Biochemist: The target is a globin domain-containing protein from Exaiptasia diaphana.

Target sequence: MGCACSASSFPGSLHRFGALRNTKAEDLTPRQKYILRETWNSVVEAYRQDLGISVFKRFLTMNPELKIYFKEFRSVPISEITDRHGHPNRLMTAIDEAVKEMGNSDTFYAYLYELGIRHGGFKLVISRTHFDDLRKCFVSCIMALLDGTIPFDNIEVEKAWTALFCTISTVMLKGISQHHSV

Starting minibinder: MSELGYLARDVYVVMLDEALRRIPPSPEVREAEREAREAAAVLRENRRRREEDDDDDWDDEDWEDFDEWQEAFRRWREAMHRLRRLEERLRRR

Predicted starting complex, target first:
């Protein structure tokens, strides 16, 4: 017998987060989590700011129309974007939090969903294509930093980072959609 | 009953309370609890301010609120990790 037809509304945040867990992103395997931690830990202390800047510059080069939505960069050529505090640092902080919380699925999904809700407040409608471009930029940059320095197969590392970014984009896009739909 | 009853339920506090039920009290547990509750309070207030602000164009104050949220989440997460380590240590006796 079909159940509860009255439940189209979500009365609380805990109920909303429970629904997120049931809406699957591809689960990361224990091996992939290990690779993600090891590769991230090998670069984050020395290269965090350089990585953030490189990723963000590549991303804006691929998506130059987005530059106007970043007040801090509107009047600055992409080549002159530097290691100042701002969106490159926020991007790296979000990655760092995702890597730290990927073993605790409730907090992992809660973080990504709220990050998505907050991004839904921009005039720009952020899409899957934007996340895919960001993923390609990050994976390219981190693989260049890791080249020859770690004891993992490059294909395995690339797959692990791709899987993490697919989870990030899937959950964030749900948060973006919730901001606009109800 | 008001809609504020639903908004008072905070996922970060719910997760904290569930973790605390598994761990006997100790000074280290109480310290981690205080840190987690303090961070959760910042997260709740930050979310409340965002829900009252319908501005689509982010200015410097909006980014400061975002950075506050990121830092409060980090503090909450670190406190929760400390609780999990304390739970693991106590189970080993």
């Amino acid at each position: 017998m079909g159940c509860a037809c009255s439940a189209s509304s979500f009365p609380g945040s805990l109920h909303r987060f429970g629904a997120l867990r049931n809406t699957k992103a591809e689960d990361l395997t224990p091996r992939q989590k290990y690779i993600l931690r090891e590769t991230w830990n090998s670069v984050v202390e020395a290269y965090r700011q350089d990585l953030g800047i490189s990723v963000f510059k590549r991303f804006l080069t691929m998506n130059p129309e987005l530059k106007i939505y970043f007040k801090e960069f509107r009047s600055v050529p992409i080549s002159e974007i530097t290691d100042r505090h701002g969106h490159p640092n926020r991007l790296m902080t979000a990655i760092d939090e995702a890597v730290k919380e990927m073993g605790n699925s409730d907090t992992f999904y809660a973080y990504l969903y709220e990050l998505g809700i907050r991004h839904g407040g921009f005039k720009l409608v952020i899409s899957r294509t934007h996340f895919d471009d960001l993923r390609k930029c990050f994976v390219s940059c981190i693989m260049a930093l890791l080249d020859g320095t770690i004891p993992f197969d490059n294909i395995e590392v690339e797959k692990a980072w791709t899987a993490l970014f697919c989870t990030i984009s899937t959950v964030m896009l749900k948060g973006i959609s919730q901001h606009h739909s109800v | 009953m008001s809609e504020l009853g639903y908004l008072a339920r905070d996922v970060y506090v719910v997760m904290l309370d569930e973790a605390l039920r598994r761990i006997p009290p100790s000074p280290e547990v109480r310290e981690a609890e205080r840190e987690a509750r303090e961070a959760a309070a910042v997260l709740r207030e930050n979310r409340r301010r965002r829900e009252e602000d319908d501005d689509d164009d982010w200015d410097d104050e909006d980014w400061e609120d975002f950075d506050e949220w990121q830092e409060a989440f980090r503090r909450w997460r670190e406190a929760m990790h400390r609780l999990r380590r304390l739970e693991e240590r106590l189970r080993r006796r």

Structural biologist: Every structure and binding outcome here comes from computational prediction, not from measurement.

Biochemist: What does Arg84Lys do? In the binder's third helix, Arg84 only grazes the target's Asn104.

Structural biologist: Predicted binding is essentially unchanged, so the starting sequence remains the working design. The lysine hydrogen-bonds to Asn104, but such a peripheral bond probably gains little over bonding to water.

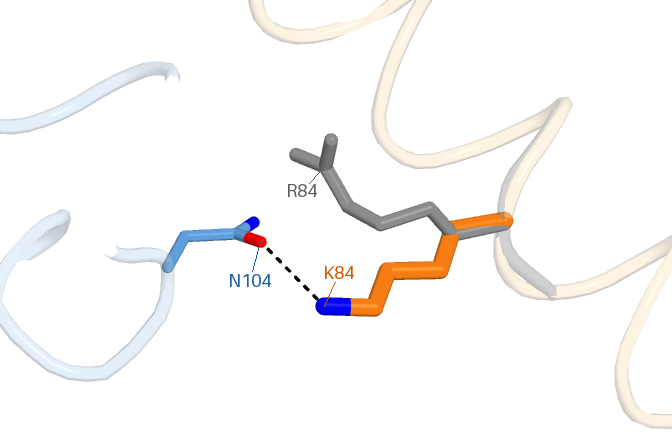
Arg84Lys beside target Asn104, with the old binder overlaid on the new pose; in close-ups, old side chains are gray, new ones orange and target residues blue. Only one of the repeated predictions is pictured each time, with dashes for its possible hydrogen bonds; the text follows the consensus of the predictions, so the two can differ.

Biochemist: And Gly5Glu/Ala8Leu/Phe73Tyr/Arg84Ile? Gly5 and Ala8, in the first helix, have no steady contacts. Phe73, in the third, lies against the target's Glu97, Glu101 and Tyr111, and Arg84 brushes Asn104.

Structural biologist: This variant is predicted to bind more tightly and becomes the working design. Glu5 meets the target's Ile117, and Leu8 nestles among Phe17, Ala110, Tyr113 and Glu114. Tyr73 keeps the ring's contacts and adds a hydrogen bond to Glu101, while Ile84 makes no lasting contact. Extra nonpolar burial and the new bond are plausible contributors, but no single edit can be credited.

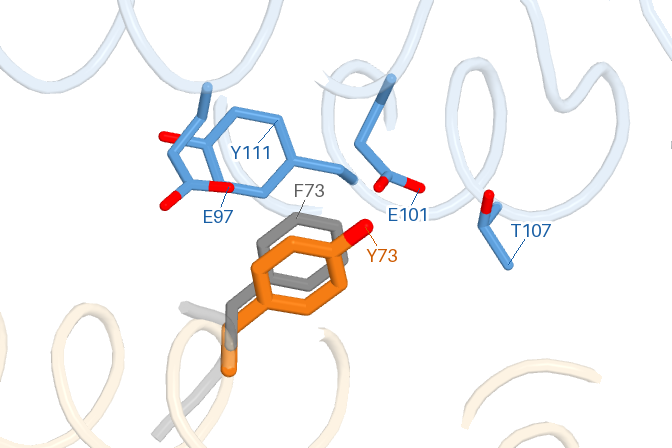
Phe73Tyr with target Glu97, Glu101, Thr107 and Tyr111.

Biochemist: How about Leu7Lys/Leu8Val/Asp57Asn/Arg77Ile? Leu7 touches the target's Phe17, and Leu8 occupies the patch you just described. Asp57, in a loop, forms a salt bridge with target Arg74, and Arg77, in the third helix, forms them with Glu97 and Glu101.

Structural biologist: Together they are expected to hurt badly, so we keep the working design. The binder shifts, Lys7 scarcely reaches target Arg16, and Val8 retains only Tyr113. Asn57 and Ile77 cannot form salt bridges, though Ile77 touches Glu101 and Thr107. Lost nonpolar packing and lost charge pairing could both be responsible.

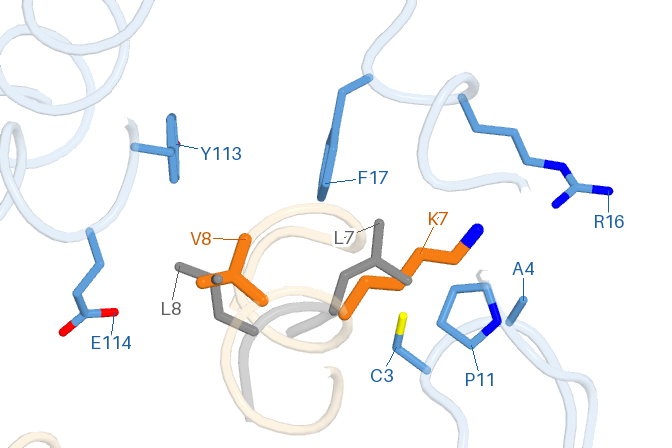
Leu8Val and Leu7Lys near target Arg16, Phe17, Tyr113 and Glu114.

Biochemist: What about Glu18Tyr? This first-helix glutamate has a salt bridge to the target's Arg16.

Structural biologist: The variant is predicted to bind much more weakly and is dropped. Tyr18 finds no steady partner, and the binder moves, taking its Leu4 away from target Phe17, Leu20 and Tyr113. The charge pair may help position the first helix in this design.

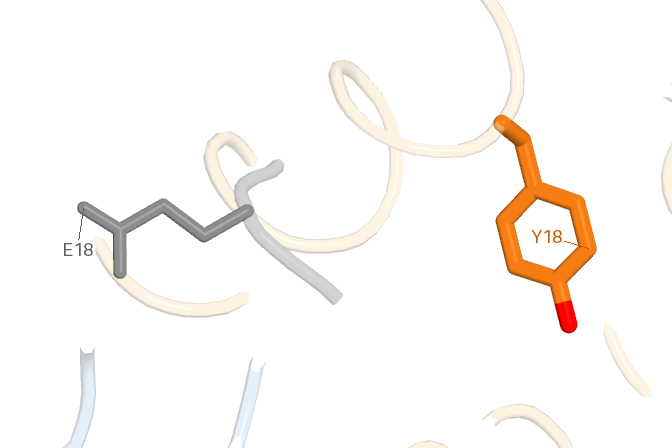
Glu18Tyr, with the old binder overlaid on the new pose and no target residue near enough to draw.

Biochemist: Take Glu5Gly/Asp57Gln/Trp69Lys/Gln70His. Glu5 touches target Ile117, and Asp57 pairs with Arg74. In the third helix, Trp69 lies against the target's Tyr111, Glu114, Leu115 and Arg118, hydrogen-bonding to Glu114. Gln70 contacts Thr93 and hydrogen-bonds to Tyr111.

Structural biologist: Far weaker binding is predicted, and the edits are discarded. The complex is too uncertain for new contacts to be read. Replacing a broad indole with a flexible, charged lysine could be costly, but the other edits may share the blame.

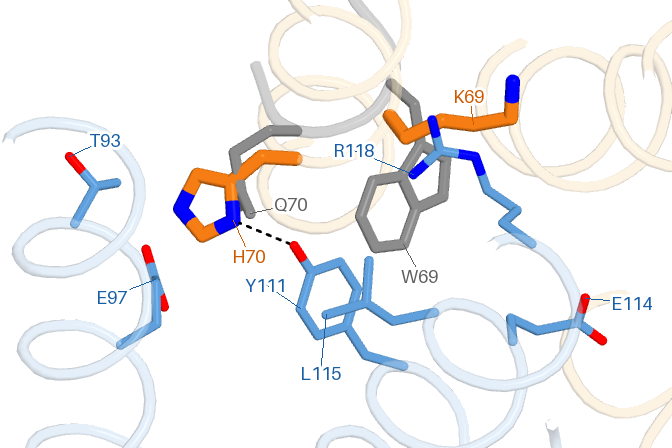
Trp69Lys and Gln70His with target Thr93, Glu97, Tyr111, Glu114, Leu115 and Arg118.

Biochemist: What happens with Trp76Phe, in the third helix? The tryptophan rests against the target's Thr107.

Structural biologist: That is expected to help, and it joins the working design. Phe76 still touches Thr107, but the binder settles differently. Its Val11 gains target Asp106 and Thr107 and its Leu8 gains Ile117, while Leu4 and Glu5 give up contacts. Perhaps a less bulky side chain lets the first helix seat better.

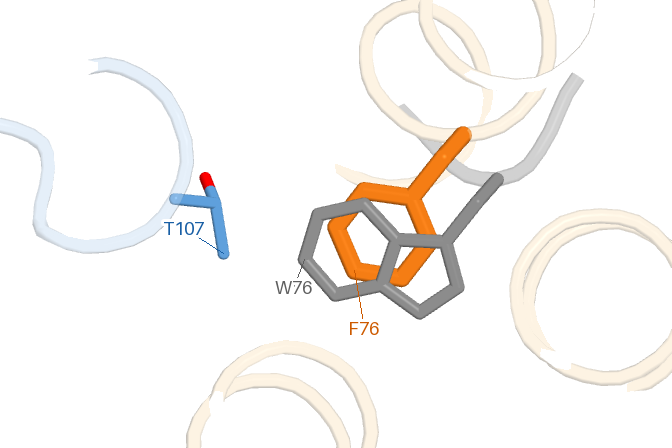
Trp76Phe beside target Thr107.

Biochemist: And Leu4Ile/Tyr6Glu/Tyr12Trp/Phe66Ser? In the first helix, Leu4 touches target Tyr113 and Gln178, Tyr6 touches Phe17, and Tyr12 touches Thr107. Phe66, in the third, sits against Arg90, Leu115 and Arg118.

Structural biologist: We pass over this one, as it is predicted to bind much more weakly. In a shifted pose, Ile4 keeps only Tyr113, Glu6 has no stable contact, Trp12 meets Ala110, and Ser66 just skims Arg118. Losing aromatic surface at binder positions 6 and 66 is a plausible cause, though neither edit is isolated.

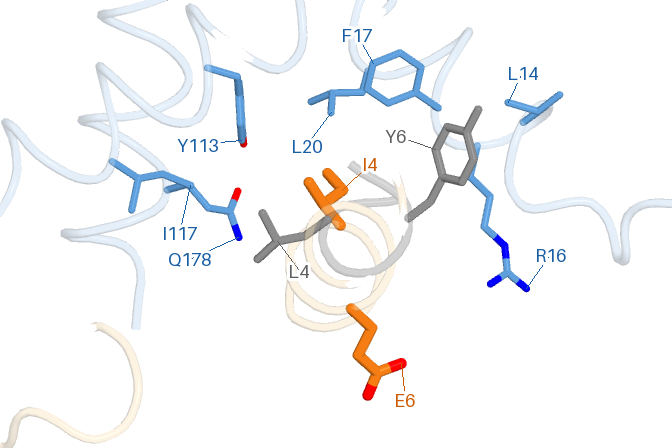
Leu4Ile and Tyr6Glu near target Phe17, Leu20, Tyr113 and Gln178.

Biochemist: What of Asp56Glu? This loop residue lies against the target's Lys123.

Structural biologist: It makes no appreciable difference to predicted binding, so Asp56 stays. Glutamate touches the same lysine with the same charge, and the loop can presumably absorb the extra length.

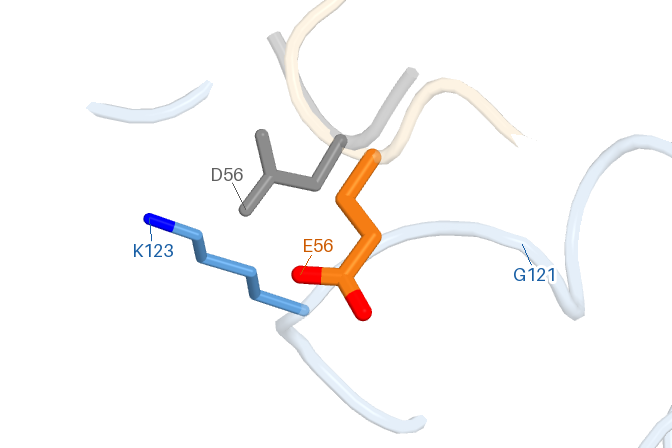
Asp56Glu with target Gly121 and Lys123.

Biochemist: Consider Leu7Tyr/Arg47Lys/Asp67Trp/Trp69Met. Leu7 now contacts target Phe17, Leu20 and Ala110. Arg47, in the second helix, forms a salt bridge with Glu114, and Asp67, in the third, forms one with Arg90. Trp69 covers the patch around Leu115.

Structural biologist: The combination is expected to hurt severely and is set aside. No reliable binding arrangement emerges, so I can only reason from chemistry. Tyr7 may crowd its site, Trp67 cannot pair charges, and Met69 lacks the indole's flat face and hydrogen-bond donor.

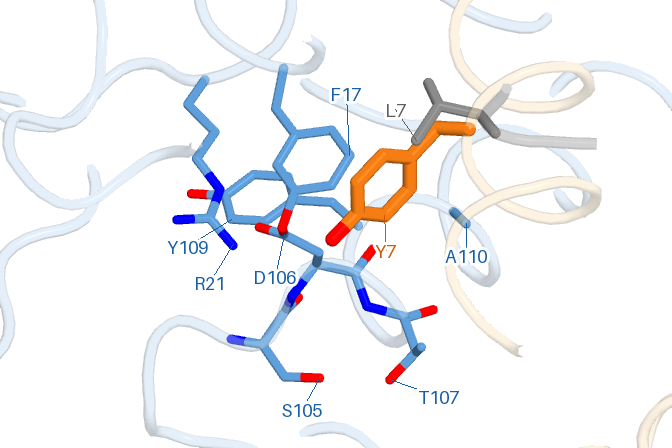
Leu7Tyr, with the variant overlaid on the earlier pose, near target Phe17, Asp106, Thr107 and Ala110.

Biochemist: How does Phe76Met fare, given the phenylalanine's contact with target Thr107?

Structural biologist: It is predicted to bind about as tightly, and we retain Phe76. Methionine makes no steady contact, and the first helix trades partners: binder Leu8, for instance, leaves target Ile117 for Ala110. Direct contact from position 76 therefore seems dispensable, which fits the idea that shedding tryptophan's bulk is what matters.

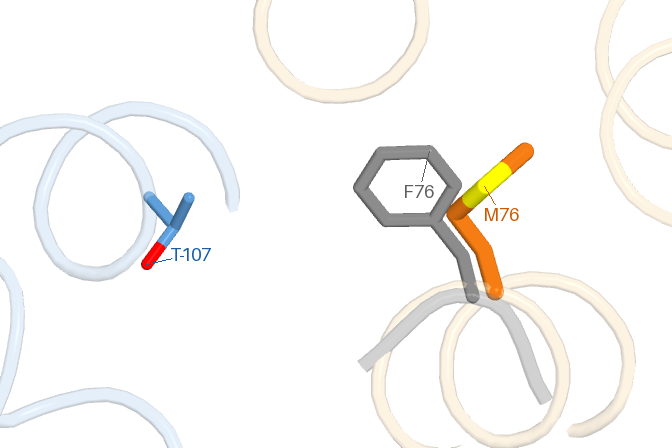
Phe76Met beside target Thr107.

Biochemist: And Trp63Asp? That third-helix tryptophan leans on the target's His87 and Arg90.

Structural biologist: Weaker binding is predicted, so the tryptophan stays. Asp63 forms a salt bridge with Arg90, but the His87 contact goes and the binder shifts, pulling its Val11 and Tyr12 off target Thr107. A charge pair apparently cannot replace a large ring's packing here.

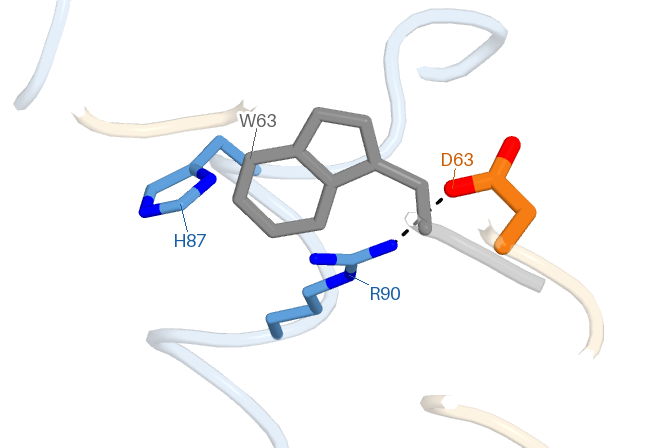
Trp63Asp with target His87 and Arg90.

Biochemist: What about Tyr12Ser/Met15His/Trp63His/Phe76Thr? Tyr12, Met15 and Phe76 all touch target Thr107, with first-helix Met15 also reaching Asp106. Trp63 lies against His87 and Arg90.

Structural biologist: This variant is predicted to bind far more weakly and is not kept. The pose changes, Ser12, His15 and Thr76 make no steady contacts, and His63 meets target Asn89 instead. Stripping the nonpolar cover from Thr107 while shrinking the ring at position 63 probably removes too much packing, though the effects cannot be separated.

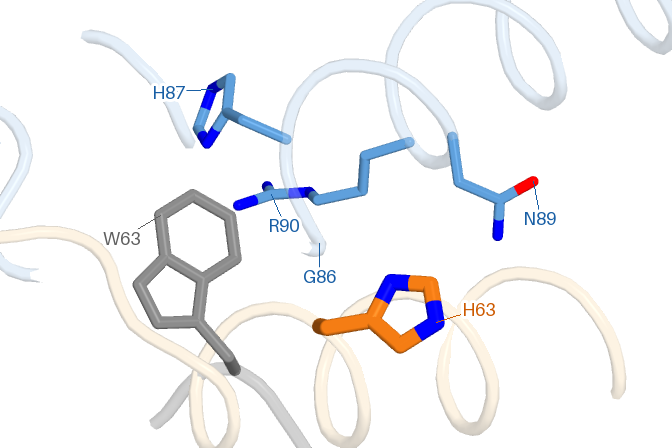
Trp63His with target Gly86, His87, Asn89 and Arg90.

Biochemist: What does Trp69Asp do alone? The indole contacts target Tyr111, Leu115 and Arg118 and hydrogen-bonds to Glu114.

Structural biologist: It is expected to hurt greatly, leaving the working design as it is. Asp69 pairs with Arg118, but the other contacts vanish and the binder moves. A short acid likely leaves Tyr111 and Leu115 uncovered, and may repel Glu114. The variants carrying lysine or methionine here are also consistent with a need for the indole.

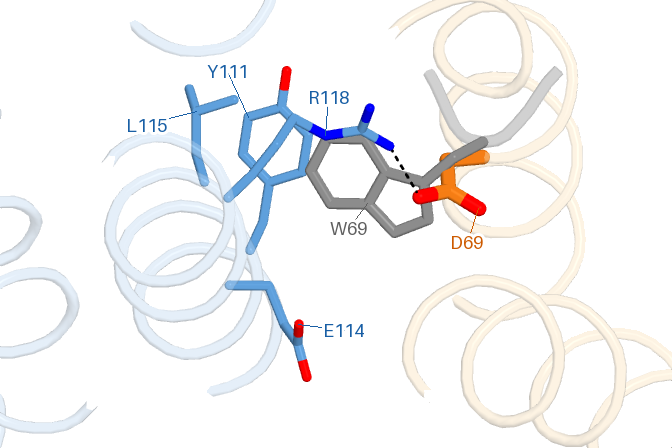
Trp69Asp with target Tyr111, Glu114, Leu115 and Arg118.

Biochemist: And Asp67Glu, where the aspartate has its salt bridge to target Arg90?

Structural biologist: Predicted binding is much weaker, so Asp67 remains. Glu67 holds no steady contact, and as the pose shifts, binder Leu4, Leu7 and Leu8 each lose a partner. This bridge seems to depend on side-chain length as well as charge, although the contacts do not fully explain so large a loss.

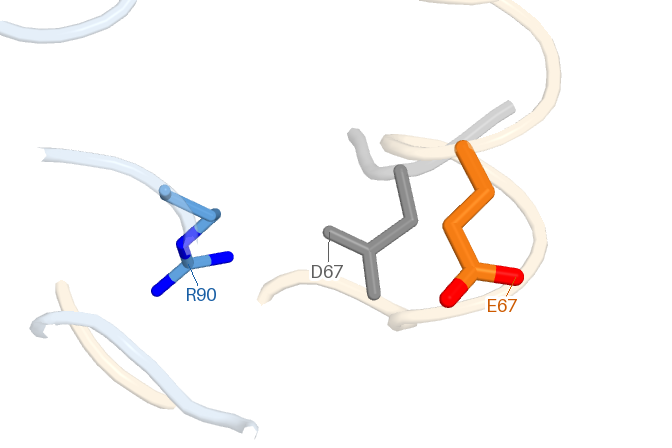
Asp67Glu beside target Arg90.

Biochemist: What about Gln70Tyr? The glutamine touches target Thr93 and hydrogen-bonds to Tyr111 and the backbone of Arg90.

Structural biologist: That edit is expected to hurt a great deal and is left out. Tyr70 still touches Thr93 and Tyr111, but exchanges both hydrogen bonds for one to Glu97, and the binder shifts. Glutamine's amide can donate and accept at separate atoms, in a geometry the bulkier ring probably cannot match.

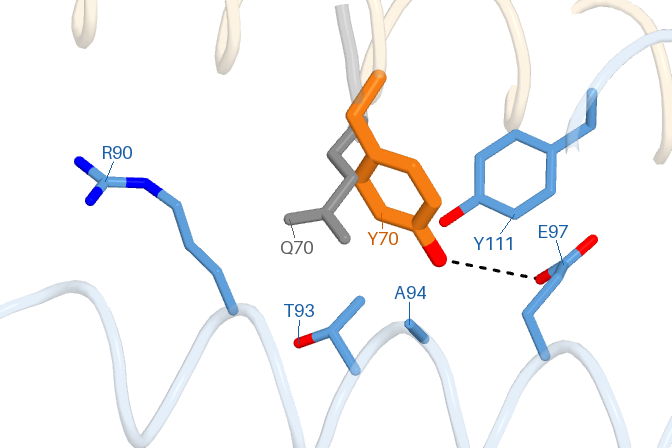
Gln70Tyr with target Arg90, Thr93, Ala94, Glu97 and Tyr111.

Biochemist: Which design comes out best overall?

Structural biologist: The one carrying Gly5Glu/Ala8Leu/Phe73Tyr/Trp76Phe/Arg84Ile. It is predicted to bind much more tightly than the start, with a confidently modelled interface.

Final sequence: MSELEYLLRDVYVVMLDEALRRIPPSPEVREAEREAREAAAVLRENRRRREEDDDDDWDDEDWEDFDEWQEAYRRFREAMHRLIRLEERLRRR

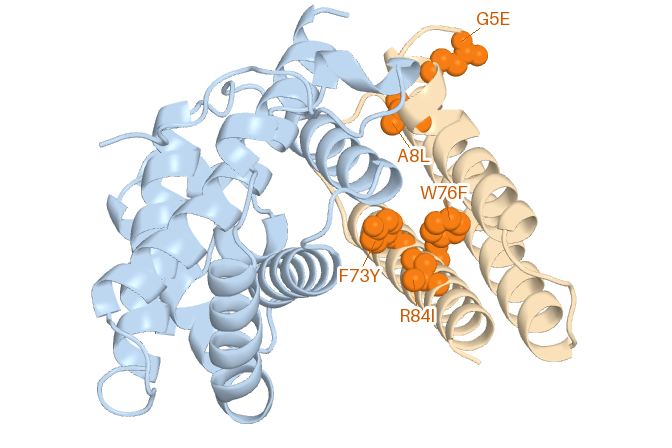
The final complex, with the target pale blue, the binder pale orange and side chains that differ from the start as orange spheres.

Biochemist: So what does this target want from a binder?

Structural biologist: The predictions favor a third helix with large aromatics and precisely fitted polar groups. Single edits support Trp69 against target Tyr111 and Leu115, Trp63 against His87 and Arg90, the short acid Asp67 pairing with Arg90, and the amide of Gln70 bonding to Tyr111 and Arg90's backbone. Position 76 does better with phenylalanine or methionine than with tryptophan.

Evidence from combined edits is less certain. It favors binder Phe66 against target Leu115, with Tyr73 and Arg77 facing Glu101 and Glu97. It also favors first-helix leucines at 7 and 8 over the target's Phe17, Leu20 and Ile117, and Tyr12 and Met15 covering Thr107. Binder Glu18 seems worth keeping, though its salt bridge is absent from the final pose, while positions 56 and 84 tolerate conservative swaps.

The predictions argue against trading the tryptophans at 63 and 69 for salt bridges, lengthening Asp67, or putting a bulky ring in place of Gln70.